# Designing a minibinder against a Flavobacteriaceae SET domain protein

The target is a SET domain-containing protein from Flavobacteriaceae, and this sequence may represent just one domain of it.

Target sequence: MMHPDTKLKWISDQKGFGVVATALIPKGTITWVQDELDSVFPPETPDRLKPITRDHLEKYSFRNNKGEHILCWDIAKYMNHSFSSNCLSTAQNFEIAVRDIQIDEELTDDYGYLNLSEAFMPEDEDAERKTVFPDDILTYYKQWDKTLEPLFPVIETLDQPLFELLSEKVKDDIHEIANGKKKMPSTKNLYFEPEKSRI

The site spans helices, strands and loops, and mixes aromatic and aliphatic side chains with charged ones. The binder is an 83-residue miniprotein.

Starting design: MRNSKPSPESFAEDLNFLNEQARLALRAARKGGPDAEAYFAKAQSFVAEIFETEDEFEKFAKKHGLDGFFSFFGSAFRSRRRS

Folding the sequences together gives this model.
């Protein structure tokens, strides 16, 4: 579920749809939580689908570390990529704002942690990265972890409209991590190894 | 829908309304009780007012690159196809 201060917007004919903020979203705000309305499909599911439904799933889903396809039920599926994204995923099935997001600013995440099946070349950005690779988690998890770790104390200082969607375990983990009693799980834990799924 | 080819902006406005209703439904379901079913029924009714058939929605979504909402709104049409 996306944060309530977001909406779907037609960004441009080149980008299509994206998600934009309808109010200031402070750094440390939970921007998305995986919830029970999200669809979870076995790894082989695309081969069984009708063409339009398969095209939808392959375009708008991500893969978890088991190779299962997760399709967001809401506007979250329209989140666009940026190499300098203002949101990042934790290893605990939620995303967080890594900087302040202004009203009308597009929310973006890093497709590098989505376990894409093929390389993806986004629209040209002024960035050193030019391509999202299927194994980007193995390259960038240390940078993502470094960005995310200091945000856990900030989570508890903010009004969090999505906090009630977190499991009791994740709520307890956030508190313990924020107080230095527990190590944040690494974003490396998001990685799906394709060769192991063939077995 | 008021015409057979709504603009992307008009379609985004309708989907933002449905997204809000579904968000309310999920919050109500987590609290327990009948309110979740009422919010889902309202969202499904609204989708059926925008599009007469699932085929109409599929064609529109494919033409405009809006395939992403089909899984959610497809269930709305399946509940209404017999009508």
């Amino acid at each position: 579920m996306m944060h309530p201060d977001t909406k779907l917007k037609w960004i441009s004919d080149q980008k299509g749809f994206g998600v934009v903020a309808t109010a200031l979203i402070p750094k440390g705000t939970i921007t998305w939580v995986q919830d029970e309305l999200d669809s979870v499909f076995p790894p082989e599911t695309p081969d069984r689908l009708k063409p339009i439904t398969r095209d939808h799933l392959e375009k708008y889903s991500f893969r978890n570390n088991k190779g299962e396809h997760i399709l967001c039920w809401d506007i979250a599926k329209y989140m666009n990529h940026s190499f300098s994204s203002n949101c990042l995923s934790t290893a605990q099935n939620f995303e967080i704002a890594v900087r302040d997001i202004q009203i009308d600013e597009e929310l973006t995440d890093d497709y590098g942690y989505l376990n894409l099946s093929e390389a993806f070349m986004p629209e040209d950005e002024d960035a050193e990265r030019k391509t999202v690779f299927p194994d980007d988690i193995l390259t960038y998890y240390k940078q993502w972890d470094k960005t995310l770790e200091p945000l856990f104390p900030v989570i508890e200082t903010l009004d969090q409209p999505l906090f009630e969607l977190l499991s009791e375990k994740v709520k307890d983990d956030i508190h313990e991590i924020a107080n230095g009693k527990k190590k944040m799980p690494s974003t490396k834990n998001l990685y799906f190894e394709p060769e192991k799924s063939r077995i | 829908m008021r015409n057979s080819k709504p603009s992307p902006e008009s379609f985004a406005e309708d989907l933002n309304f449905l997204n809000e209703q579904a968000r309310l439904a999920l919050r109500a379901a987590r609290k327990g009780g009948p309110d979740a079913e009422a919010y889902f029924a309202k969202a499904q009714s609204f989708v059926a007012e925008i599009f007469e058939t699932e085929d109409e929605f599929e064609k529109f979504a494919k033409k405009h690159g809006l395939d992403g909402f089909f899984s959610f709104f497809g269930s709305a049409f399946r509940s209404r196809r017999r009508s």

Every structure and outcome here is computed, and none is measured. Each variant is compared with the parent, the best design so far. Changes are always in the binder, which starts without a reliably modelled position on the target.

1. What do Glu9→Phe and Leu15→Tyr do? Both put aromatic rings into helix 1, at positions with no known partners. Prediction: the variant is a poorer predicted binder. It has no reliable pose either, so contacts cannot explain the drop.

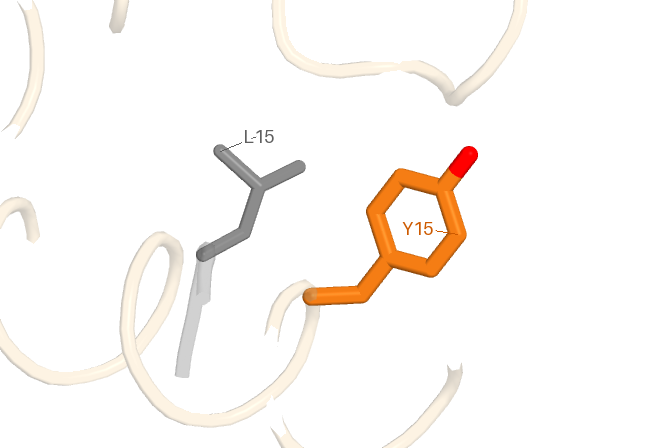
Leu15→Tyr, with the old side chain gray and the new one orange; target residues, blue in these close-ups, are too distant to appear here. These views use one predicted model apiece and draw its polar contacts as dashes; some don't hold up in repeat predictions, and the text doesn't count them.

2. How does helix 1 take Ala12→Glu and Asn19→His? Neither original residue has an assignable contact. Prediction: this pair makes a poorer predicted binder. The added charge and ring leave the placement uncertain, and the cause of the loss is unclear.

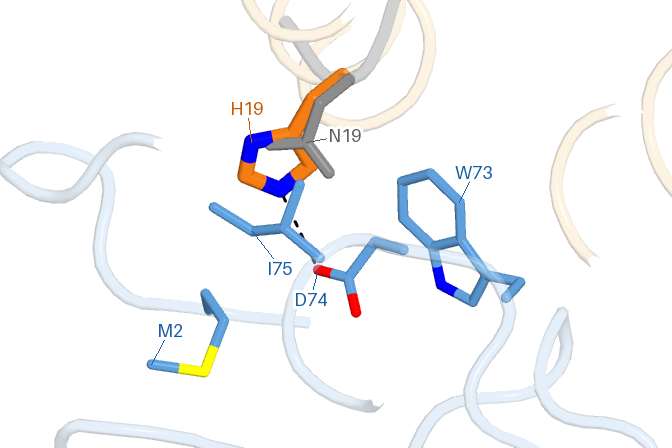
Asn19→His, with target Met2, Trp73, Asp74 and Ile75.

3. What about Arg30→Phe and Asp67→Ser? These remove charges from helix 1 and a loop, again with no established partners. Prediction: as a predicted binder, the variant is about level with the parent. It still lacks a dependable pose, and the parent stays.

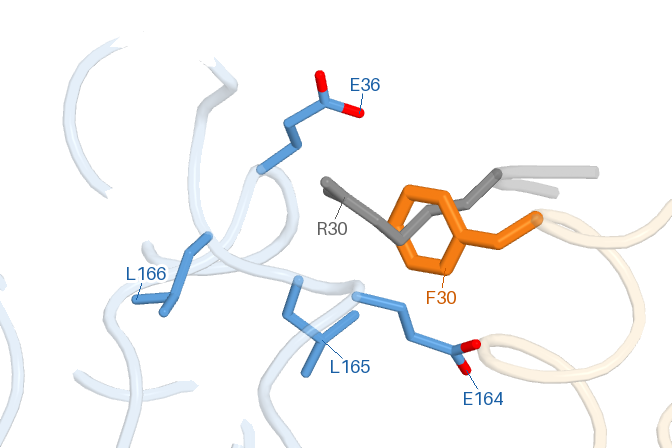
Arg30→Phe, with target Glu36, Glu164, Leu165 and Leu166.

4. What follows from Ala12→Met and Ala22→Asn? Two small helix 1 residues, their contacts unknown, become larger. Prediction: a poorer predicted binder results, with no settled pose to show why. Alanine favors helices more than asparagine does, which may contribute.

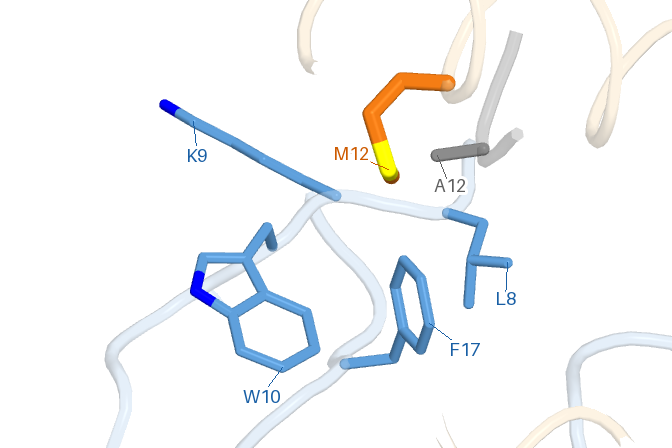
Ala12→Met, with target Leu8, Lys9, Trp10 and Phe17.

5. What happens with Glu49→Gln and Ser83→Gln? One sits in helix 2 and the other ends the chain, and neither has known partners. Prediction: the variant is a better predicted binder and becomes the parent. The model now places it on the target, yet neither glutamine makes a consistent contact. Removing a negative charge might help against this acidic target, but the contacts do not explain the gain or separate the two changes.

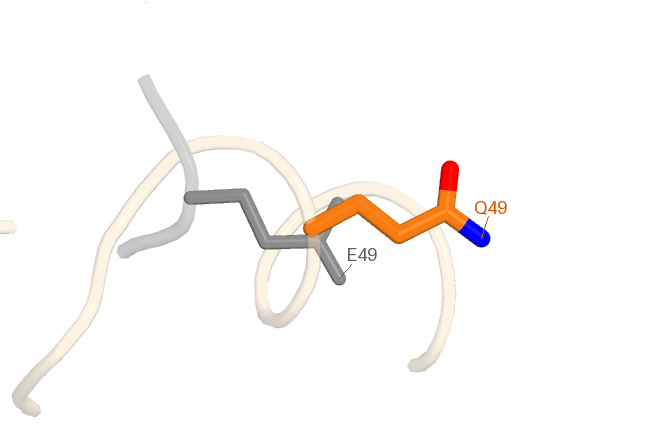
Glu49→Gln, with no target residue near enough to draw.

6. How do Ser75→Asp and Ser79→Leu fare? Both serines lie in helix 3, without lasting target contacts. Prediction: together they give a poorer predicted binder, and the pose becomes uncertain. Aspartate adds negative charge and tends to weaken helices, though no lost serine contact accounts for the result.

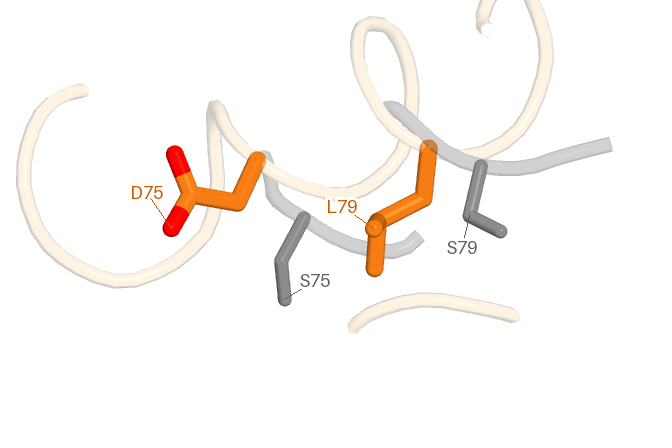
Ser75→Asp and Ser79→Leu, with no target residue in range.

7. What comes of His64→Asn and Phe72→Val? The backbone of His64, in helix 2, hydrogen-bonds to target Tyr78, while Phe72 in helix 3 rests against target Leu37. Prediction: the variant is a poorer predicted binder, with no trustworthy placement. Asparagine could in principle keep a backbone bond, whereas valine may be too short to replace the ring's packing.

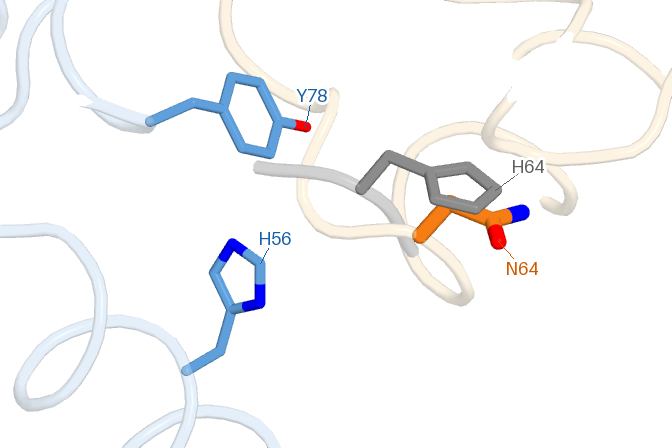
His64→Asn, with target His56 and Tyr78.

8. What is the effect of Pro8→Lys and Asn16→Leu? In helix 1, Pro8 lies against target Trp10 and Phe17. Asn16 touches target Lys7 and Leu8 and hydrogen-bonds to the Leu8 backbone. Prediction: this is a much poorer predicted binder, and its pose is unresolved. Lysine probably fits the aromatic patch less well than a compact proline ring, and leucine's side chain cannot hydrogen-bond. Either change could be responsible.

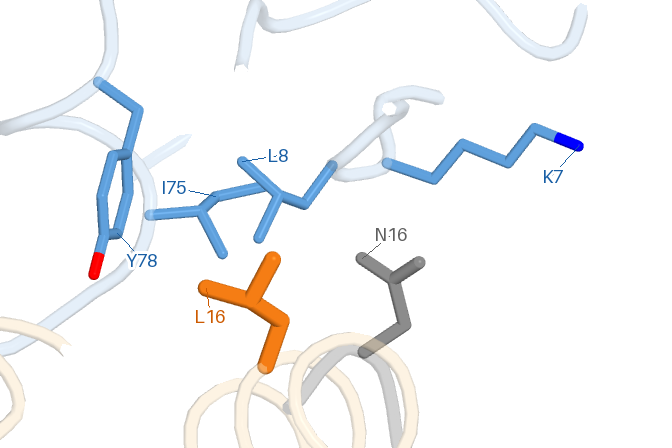
Asn16→Leu, with target Lys7, Leu8, Ile75 and Tyr78.

9. Where do Glu20→Gln and Phe69→Leu lead? Glu20 in helix 1 has no regular partner, while the loop residue Phe69 packs against target Trp73 and Asp74. Prediction: they lead to a poorer predicted binder without a clear pose. Leucine remains hydrophobic but may miss the broad contact that a ring offers tryptophan.

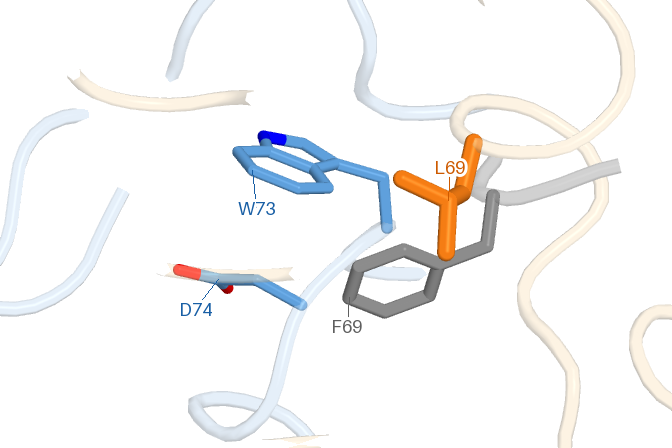
Phe69→Leu, with target Trp73 and Asp74.

10. What if Pro8→Lys is paired with Arg30→Gln? Pro8 meets target Trp10 and Phe17. Arg30 forms a salt bridge with target Glu36, hydrogen-bonds to the backbone of target Glu164 and leans on target Leu165. Prediction: the combination is a much poorer predicted binder that cannot be placed reliably. Glutamine cannot form the salt bridge, but the proline change could explain much of the loss. Replacing Arg30 made little difference in variant 3, whose parent had no defined pose.

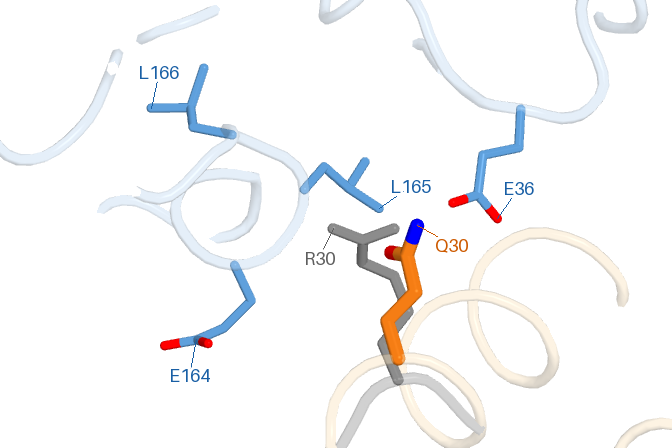
Arg30→Gln, with target Glu36, Glu164, Leu165 and Leu166.

11. How about Lys31→Ser and Leu66→Val? Lys31 in helix 1 only grazes target Glu164, and the loop residue Leu66 brushes target Trp73, Lys77 and Tyr78. Prediction: the result is a poorer predicted binder, its placement in doubt. Such light contacts explain little, although losing a positive charge near a glutamate may matter.

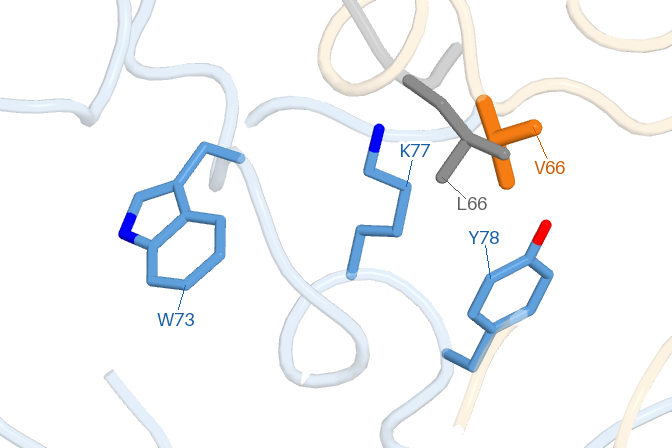
Leu66→Val, with target Trp73, Lys77 and Tyr78.

12. What do Pro8→Asp and Ala12→Gln bring? Pro8 contacts target Trp10 and Phe17, and Ala12, a turn along the helix, sits against target Leu8. Prediction: the variant is a far poorer predicted binder and has no dependable pose. Larger or charged side chains probably suit this snug nonpolar patch badly. Both charges have now accompanied large losses at position 8, always alongside another change.

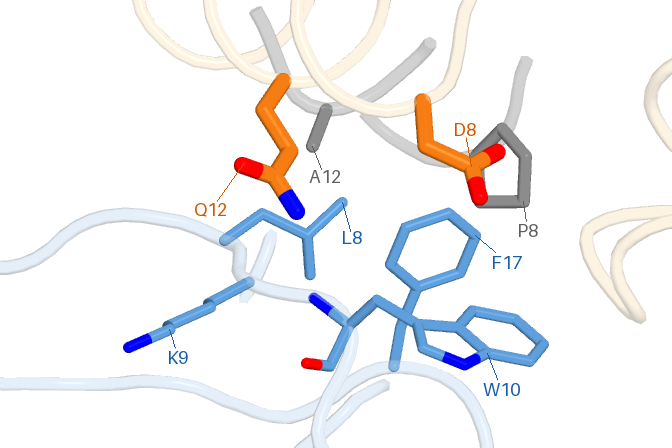
Ala12→Gln and Pro8→Asp, with target Leu8, Lys9, Trp10 and Phe17.

13. How does the binder respond to Leu15→Ser and Phe72→Tyr? Leu15 nestles against target Leu8 and Ile75, and Phe72 against target Leu37. Prediction: it becomes a poorer predicted binder, with an uncertain position. Serine gives up hydrophobic bulk, and tyrosine may bring a hydroxyl into nonpolar surroundings. Since Leu15→Tyr also featured in a loss, size alone may not be what position 15 needs.

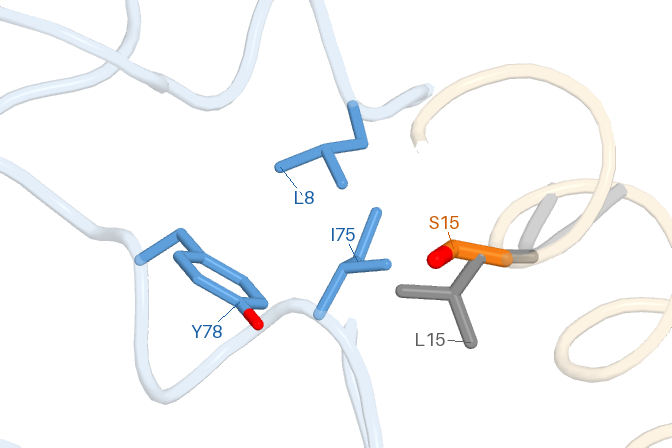
Leu15→Ser, with target Leu8, Ile75 and Tyr78.

14. What happens under Asn16→Met and Phe69→Pro? Asn16 touches target Lys7 and bonds to the backbone of target Leu8, while Phe69 meets target Trp73 and Asp74. Prediction: a much poorer predicted binder emerges, with no firm pose. Methionine, like leucine earlier, lacks asparagine's amide, which suggests that the hydrogen bond matters. Proline also removes an aromatic ring and constrains the loop.

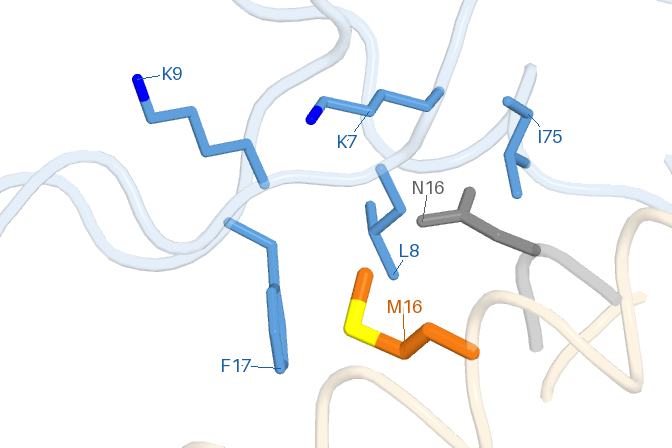
Asn16→Met, with target Lys7, Leu8, Lys9, Phe17 and Ile75.

15. What about Leu26→Glu and Lys62→Trp? Leu26 in helix 1 packs against target Met1, and Lys62 in helix 2 makes only glancing contact with target His56. Prediction: this variant is a poorer predicted binder than the parent, and its pose is unreliable. Glutamate plausibly loses nonpolar packing and is repelled by nearby target Asp35 and Glu36. The tryptophan's share is unknown.

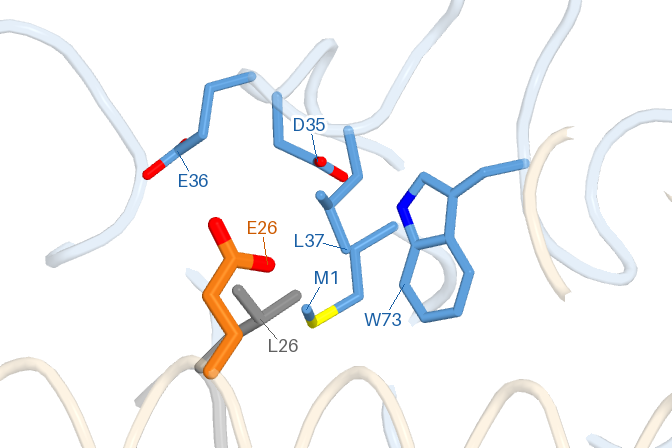
Leu26→Glu, with target Met1, Asp35, Glu36, Leu37 and Trp73.

16. How do Ser79→Leu and Arg80→Phe fare? Neither of these helix 3 residues holds a consistent target contact in the parent. Prediction: the variant is a much better predicted binder and becomes the parent. Leu79 packs against target Phe41 and Phe80 against target Ser39, and the pose shifts. Binder Phe40 gains target Glu36 and Leu37, and binder Ala43 also reaches Leu37. Meanwhile, binder Leu15 leaves target Ile75, and the backbones of binder His64 and Gly65 lose hydrogen bonds to target Tyr78 and Lys77, respectively. The added hydrophobic surface probably anchors helix 3 on the target's strand. Leu79 also appeared in variant 6, so its value may depend on the accompanying change; neither change is tested alone.

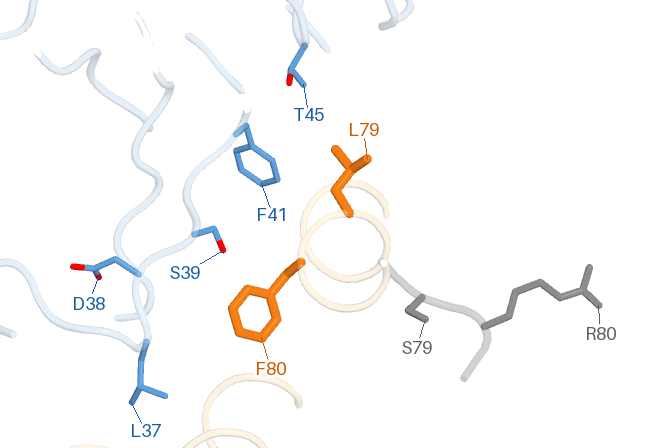
Arg80→Phe and Ser79→Leu, with target Leu37, Asp38, Ser39, Phe41 and Thr45.

The best design overall is variant 16, which carries Glu49→Gln, Ser79→Leu, Arg80→Phe and Ser83→Gln. It is a far better predicted binder than the starting design, and its interface is modelled with confidence.

Final design: MRNSKPSPESFAEDLNFLNEQARLALRAARKGGPDAEAYFAKAQSFVAQIFETEDEFEKFAKKHGLDGFFSFFGSAFRLFRRQ

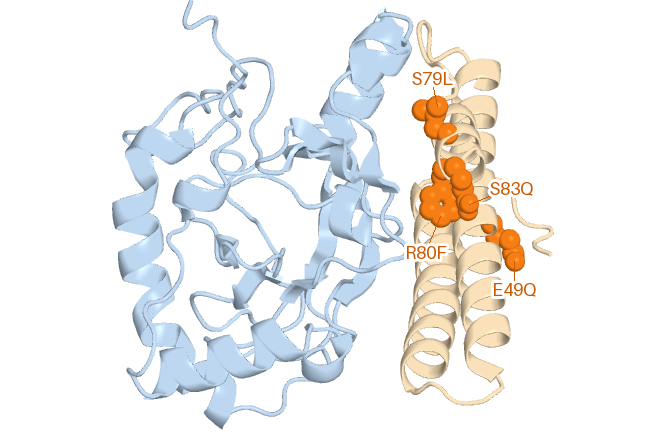
The final complex, with the target pale blue, the binder pale orange and side chains that differ from the start as orange spheres.

What does this target want? The predictions favor broad nonpolar packing, with a few well-placed polar groups. On binder helix 1, that means compact Pro8 against target Trp10 and Phe17, small Ala12 against target Leu8, and hydrophobic Phe11, Leu15 and Leu26. The amides of binder Asn16 and Asn19 suit the backbones of target Leu8 and Ile75, while binder Arg30 supplies a positive charge for target Glu36.

On helix 2, binder Phe40, Ala43, Val47, Ile50 and Phe51 together cover target Leu37 and Trp73, and binder Glu54 pairs with target Lys77 and Tyr78. On helix 3, binder Phe72 now meets target His56, binder Phe73 meets target Tyr60 and Tyr78, and binder Leu79 and Phe80 extend the packing to target Phe41 and Ser39.

The predictions disfavor charge at binder positions 8 and 26, bulk at 12, nonpolar replacements at 16, and swapping out Leu15, Phe69 or Phe72. Because every change came in a pair, and many final contacts were never varied, these preferences remain inferences.